Researcher: The target is the ribosome maturation factor RimM from Acidaminobacter, possibly just one domain of it: MNNKTDRFVVGQIVNTHGLRGDVKIKAFTSSPEDFEAFETLLVQGEGEKKFKIENVRYVKGLVLVKFEGIDDINAAERYKNRELYRLRADYGTLEEGEHFIVDLIGLDVIDEHQGHVGTIKDVSTNGAQNLYVVAREGKPDFYIPVVKAFVKKVSIEEGRVLVSLIEGMIE

The starting binder is a nanobody, numbered sequentially along its chain: DVQLVESGGGLVQPGGSLRLSCAASESLFRGSTMAWYRQGPGEQRELVAVISRVGRTVYADSVKGRFTISRDNAKNMVYLLMSNLRPEDTAVYYCNRLAAGPWGQGTQVTVSS

How does it sit?

Modeller: All structures here are predicted, and the binding verdicts are computed from them, not measured. The nanobody's CDR2 loop lies against the target's Phe150 and Ile166 to Gly168. CDR3 meets target Tyr143 and Pro145, while framework residues Tyr37, Arg45 and Trp103 contact the target loop around Asn126 and Ala128. This design is the current lead.

Researcher: What about tyrosine in place of Arg53 and phenylalanine in place of Val58, both in CDR2?

Modeller: The variant is predicted to bind worse. Arg53 hydrogen-bonds to the target backbone at Gly168 and Ile170, whereas tyrosine only grazes Gly168. Phe58 keeps target Phe150 but trades Ile166 for Ala149. Either change could cost it.

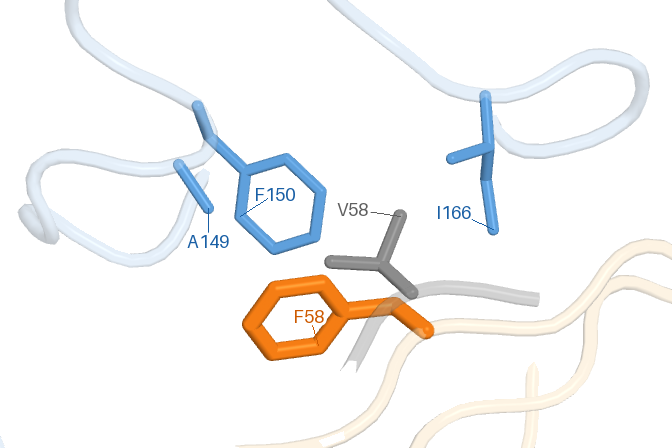
Phenylalanine in place of Val58 near Ala149, Phe150 and Ile166, with the old side chain gray, the new one orange and target residues blue. Only one of the repeated predictions is pictured each time, with dashes for its possible hydrogen bonds; the text follows the consensus of the predictions, so the two can differ.

Researcher: Tyrosine in place of Gly31 and histidine in place of Thr33 in CDR1, with isoleucine in place of Val58?

Modeller: It is predicted to bind far worse. No reliable pose emerges, so contacts cannot say why. Isoleucine keeps valine's hydrophobic character, but all three edits add bulk.

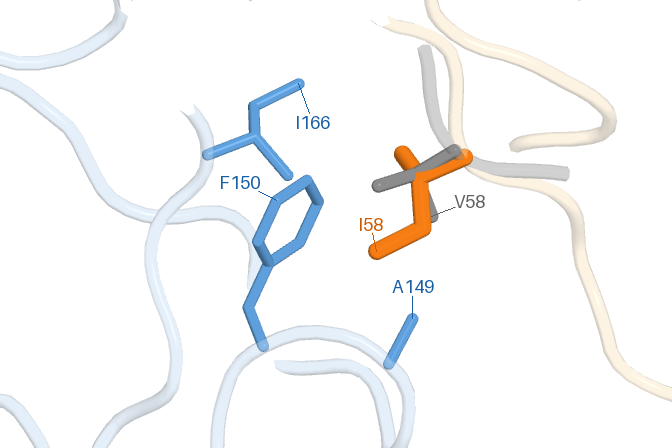
Isoleucine in place of Val58, with target Ala149, Phe150 and Ile166.

Researcher: Arginine in place of Ser32, tyrosine in place of Arg53 and alanine in place of Leu98?

Modeller: These are predicted to be very damaging, and the placement becomes uncertain. Tyrosine again removes Arg53's hydrogen-bonding group, and alanine shortens the CDR3 side chain resting on target Pro145.

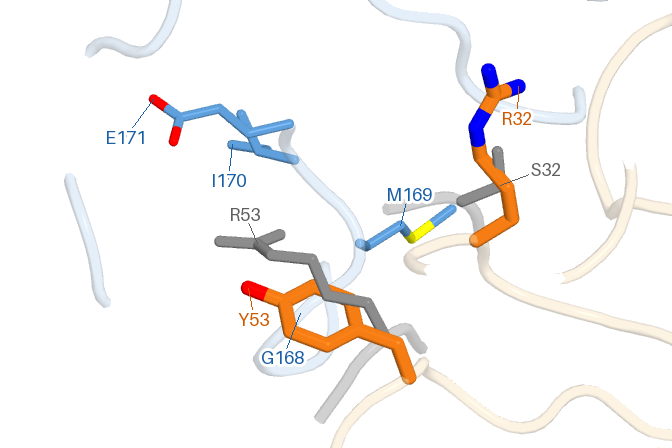
Tyrosine in place of Arg53 and arginine in place of Ser32, with target Gly168 to Glu171.

Researcher: Aspartate in place of both Ser32 and Thr33, and glutamate in place of Arg56?

Modeller: Weaker binding is predicted. Asp32 stays clear of the target and Asp33 leans on its Met169. Arg56's salt bridge with target Glu167 gives way to neighbouring negative charges, which probably repel.

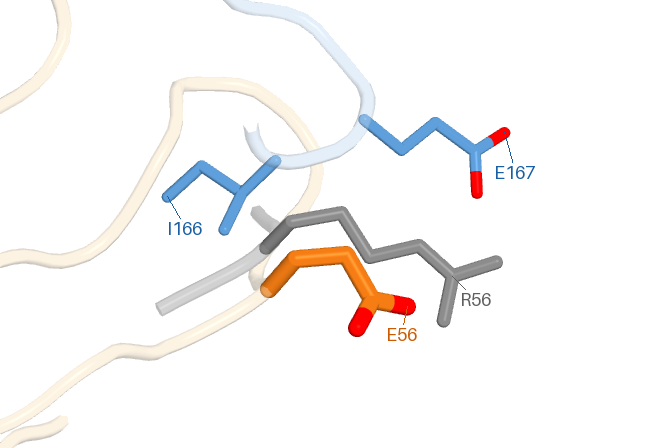
Glutamate in place of Arg56, with target Ile166 and Glu167.

Researcher: Histidine in place of Ser52 and glutamate in place of Val58?

Modeller: The pair is expected to hurt badly, and leaves no dependable pose. In the current lead, small Ser52 hydrogen-bonds to the target backbone at Glu167, where a ring may not fit. Glutamate would bring charge to hydrophobic target Phe150 and Ile166.

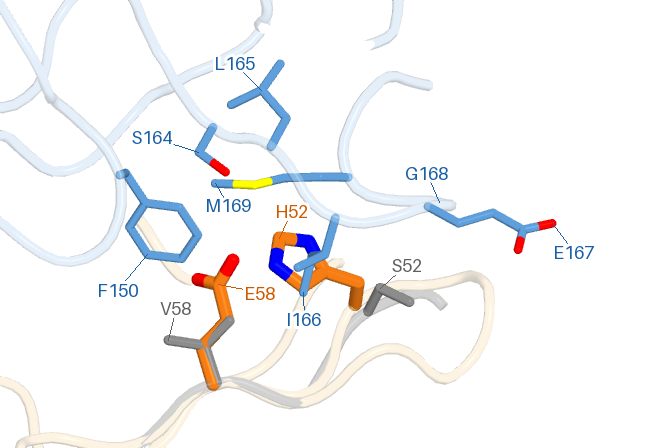
Histidine in place of Ser52 and glutamate in place of Val58, laid onto the earlier pose, with target Phe150 and Ser164 to Met169.

Researcher: Lysine in place of Ser52, and arginine in place of both Val58 and Leu98?

Modeller: This variant is predicted to bind much more weakly. Its orientation is unresolved, but long, charged side chains plausibly suit neither serine's close fit nor the hydrophobic contacts of valine and leucine.

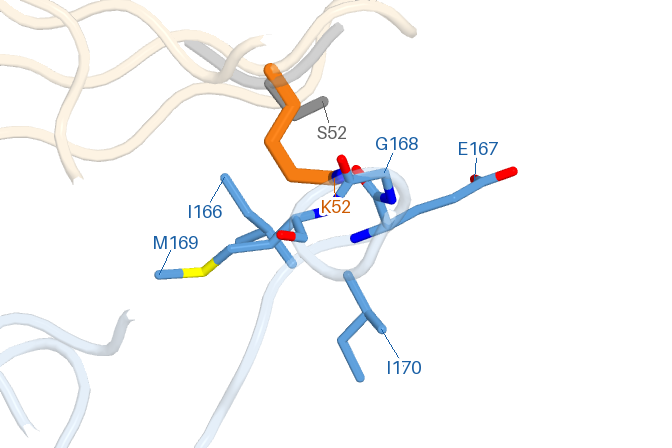
Lysine in place of Ser52, laid onto the earlier pose, with target Ile166 to Ile170.

Researcher: Tyrosine in place of Gly31 and threonine in place of Val50?

Modeller: Far worse binding is predicted, without a trustworthy pose. Threonine would put a hydroxyl where CDR2's Val50 meets target Phe150. Gly31 has no steady target contact, though replacing it could reshape CDR1.

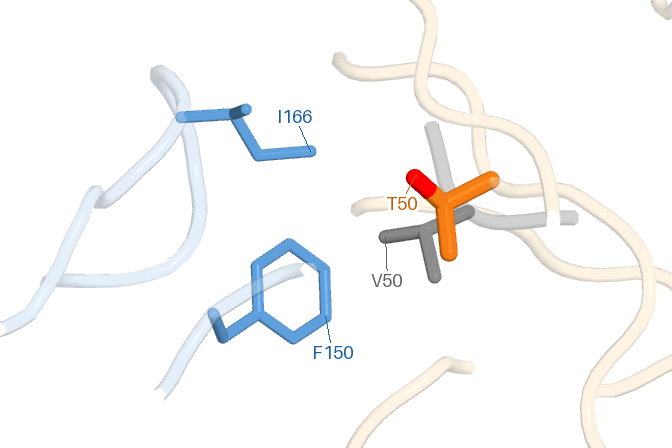
Threonine in place of Val50, with target Phe150 and Ile166.

Researcher: Aspartate in place of Thr33 and glycine in place of Ala99?

Modeller: Together they are predicted to be highly damaging, and the pose is unclear. Glycine removes the methyl group beside target Tyr143 and may loosen CDR3. Asp33 also appears in a variant that keeps its pose, so may not explain this alone.

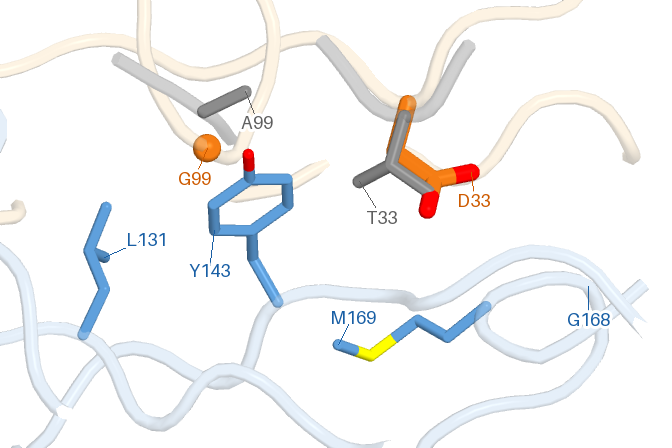
Glycine in place of Ala99 and aspartate in place of Thr33, with target Leu131, Tyr143, Gly168 and Met169.

Researcher: Tryptophan in place of Thr33 and isoleucine in place of Val50?

Modeller: The variant is predicted to bind much worse, with no settled placement. Thr33 only brushes target Gly168 and Met169, yet that gap may be too small for tryptophan. Isoleucine also adds bulk beside target Phe150.

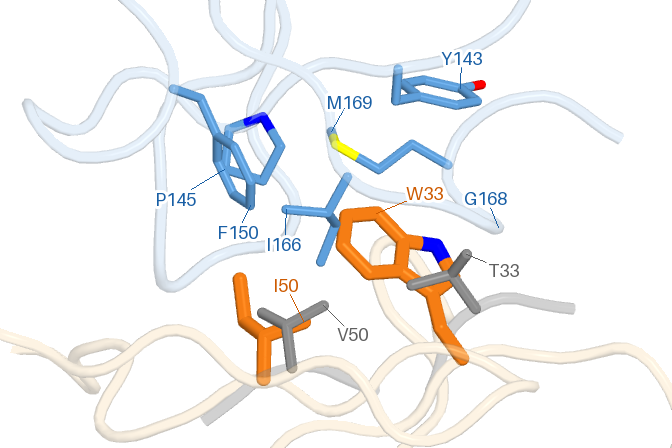
Tryptophan in place of Thr33 and isoleucine in place of Val50, with target residues including Phe150, Gly168 and Met169.

Researcher: Isoleucine in place of Thr33, arginine in place of Ser52 and serine in place of Thr57?

Modeller: These are expected to hurt greatly. Thr57 hardly reaches target Ile166, so crowding at position 52 is a likelier suspect, but there is no firm pose to confirm it.

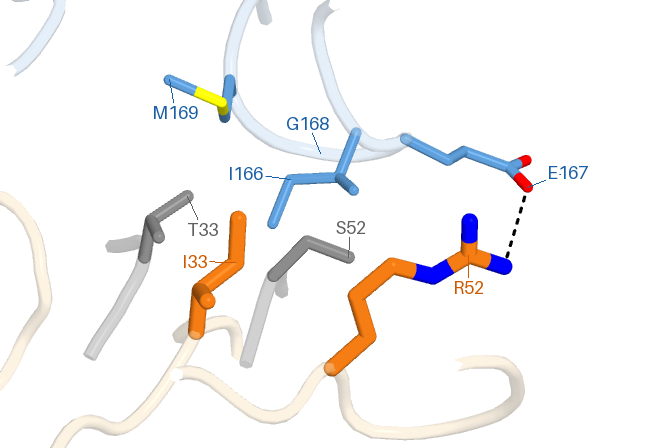
Arginine in place of Ser52 and isoleucine in place of Thr33, with target Ile166 to Met169.

Researcher: Asparagine in place of Ala99 and glycine in place of Ala100, in CDR3?

Modeller: This variant is predicted to bind better and becomes the current lead. Asn99 still rests on target Tyr143, and Gly100 only skims target Asn126. The binder's Leu98 gains a backbone hydrogen bond to Asn126, while Trp103 stops packing there. Glycine's flexibility may let the loop settle, though neither edit is isolated.

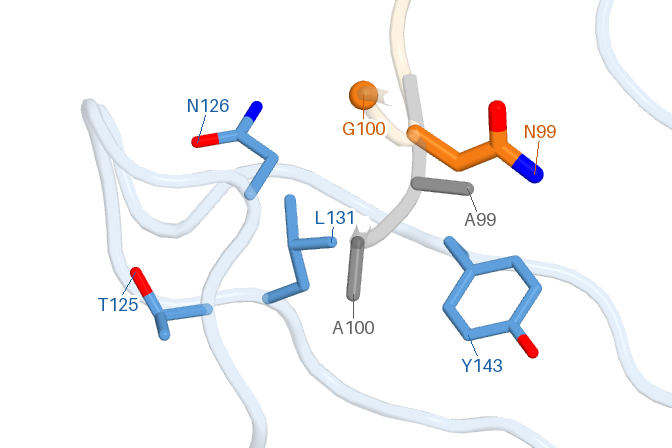
Asparagine in place of Ala99 and glycine in place of Ala100, with target Thr125, Asn126, Leu131 and Tyr143.

Researcher: On that design, serine in place of Arg30, valine in place of Thr33 and lysine in place of Val54?

Modeller: The combination is predicted to be advantageous, and all three edits join the current lead. Val33, threonine's size but nonpolar, now sits against target Gly168. Lys54 keeps contact with target Glu167 and adds a hydrogen bond from its own backbone. Ser52 shifts from Glu167's backbone to its side chain, and Leu98 reaches target Phe150. Position 30 has no steady contact either way. The credit cannot be divided.

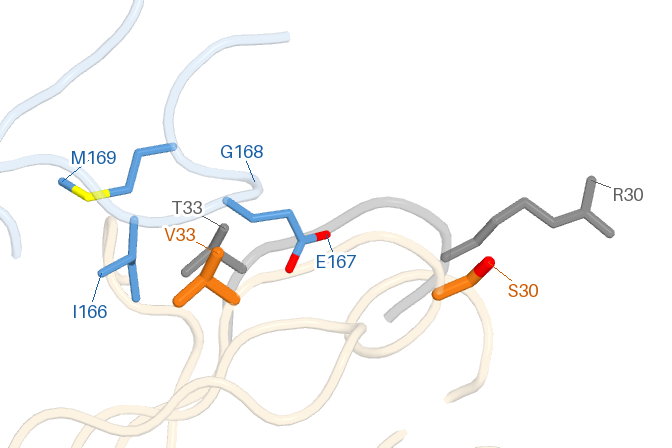
Valine in place of Thr33 and serine in place of Arg30, with target Ile166 to Met169.

Researcher: Lysine in place of Arg53 and arginine in place of Gly101?

Modeller: They are predicted to be tolerated, with little change, so the current lead stays. Position 53 now only grazes target Glu167 with either residue. Arg101 hydrogen-bonds to the target backbone at Thr125 and Asn99 gains contacts, but Leu98 loses its hold on target Asn126 and Phe150. These changes may cancel.

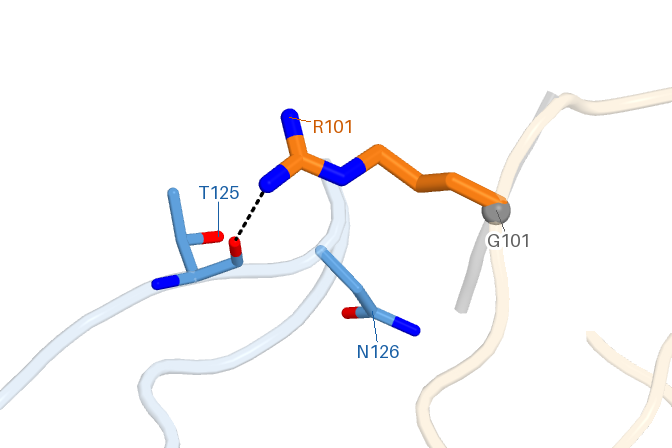
Arginine in place of Gly101, with target Thr125 and Asn126.

Researcher: Threonine in place of Val50 and asparagine in place of Ser52?

Modeller: Much weaker binding is predicted. Thr50 still touches target Phe150, but is more polar. Asn52 bonds to the backbone of target Glu167 instead of its side chain, and Lys54 swaps its backbone hydrogen bond for a salt bridge there. These modest shifts do not fully explain the drop.

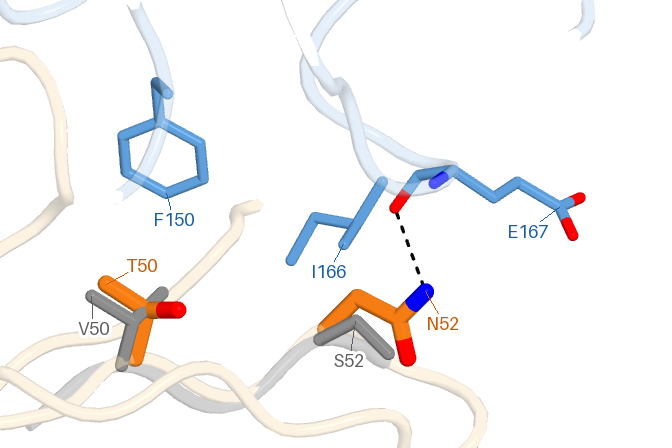
Asparagine in place of Ser52 and threonine in place of Val50, with target Phe150, Ile166 and Glu167.

Researcher: Phenylalanine in place of Leu98 and asparagine in place of Gly100?

Modeller: The pair is predicted to be very damaging. Phe98 keeps leucine's contacts with target Pro145, Phe150 and Met169, and Asn100 stays peripheral. However, the backbone hydrogen bonds from binder position 98 to target Asn126 and from Arg45 to target Gln129 disappear. A bulkier ring or a stiffer loop could be responsible.

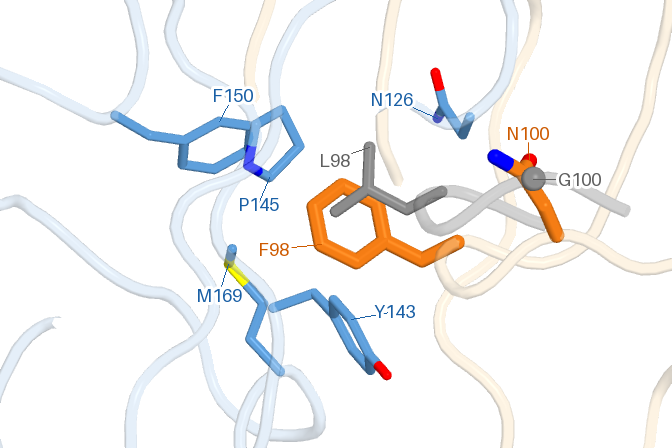
Phenylalanine in place of Leu98 and asparagine in place of Gly100, with target Asn126, Tyr143, Pro145, Phe150 and Met169.

Researcher: Glutamine in place of Val33 and phenylalanine in place of Leu98?

Modeller: It is predicted to bind far worse, and no convincing pose forms. Glutamine is longer and more polar than the valine against target Gly168. Both Phe98 variants fare badly, which casts suspicion on the ring without isolating it.

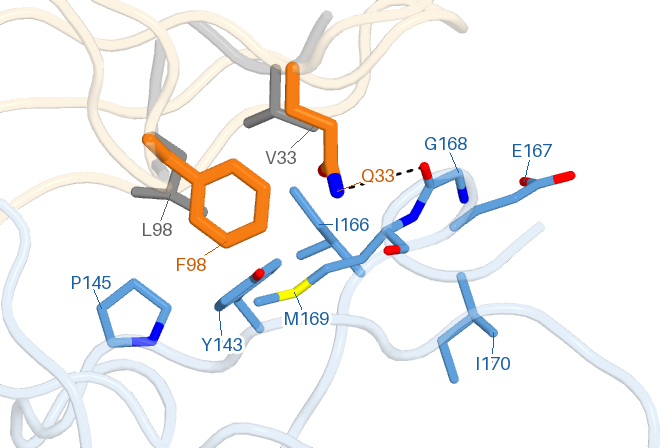
Phenylalanine in place of Leu98 and glutamine in place of Val33, with target Tyr143, Pro145 and Ile166 to Ile170.

Researcher: Which design is best overall?

Modeller: The one carrying Ser30, Val33, Lys54, Asn99 and Gly100. It is predicted to bind far better than the start, with moderate confidence in its interface: DVQLVESGGGLVQPGGSLRLSCAASESLFSGSVMAWYRQGPGEQRELVAVISRKGRTVYADSVKGRFTISRDNAKNMVYLLMSNLRPEDTAVYYCNRLNGGPWGQGTQVTVSS

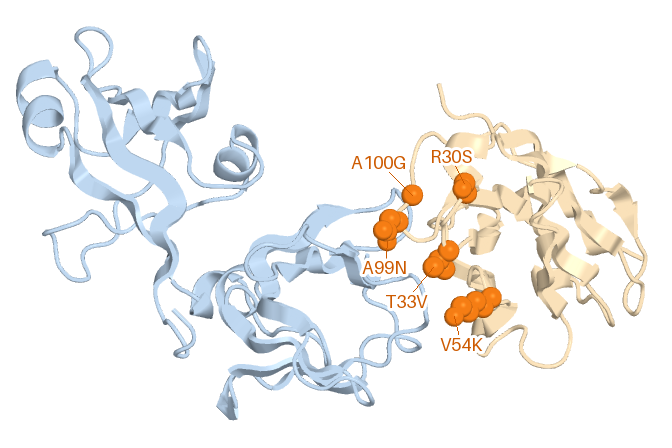
The final complex, with the target pale blue, the binder pale orange and side chains that differ from the start as orange spheres.

Researcher: What does this target want from a binder?

Modeller: The predictions favor modest aliphatic side chains, Val50, Val58 and Leu98, around target Phe150, with Val33 against target Gly168. Target Glu167 appears to suit a small hydroxyl at binder position 52 and a backbone hydrogen bond from Lys54. In CDR3, they favor Asn99 against target Tyr143, followed by flexible Gly100. Leu98's backbone and framework Tyr37, Arg45 and Trp103 hold the target loop from Asn126 to Gln129.

They argue against enlarging Ser52, adding bulk or polarity at binder positions 50, 58 and 98, shrinking Leu98, and placing an acid near target Glu167. Since every variant combines edits, these preferences are inferences.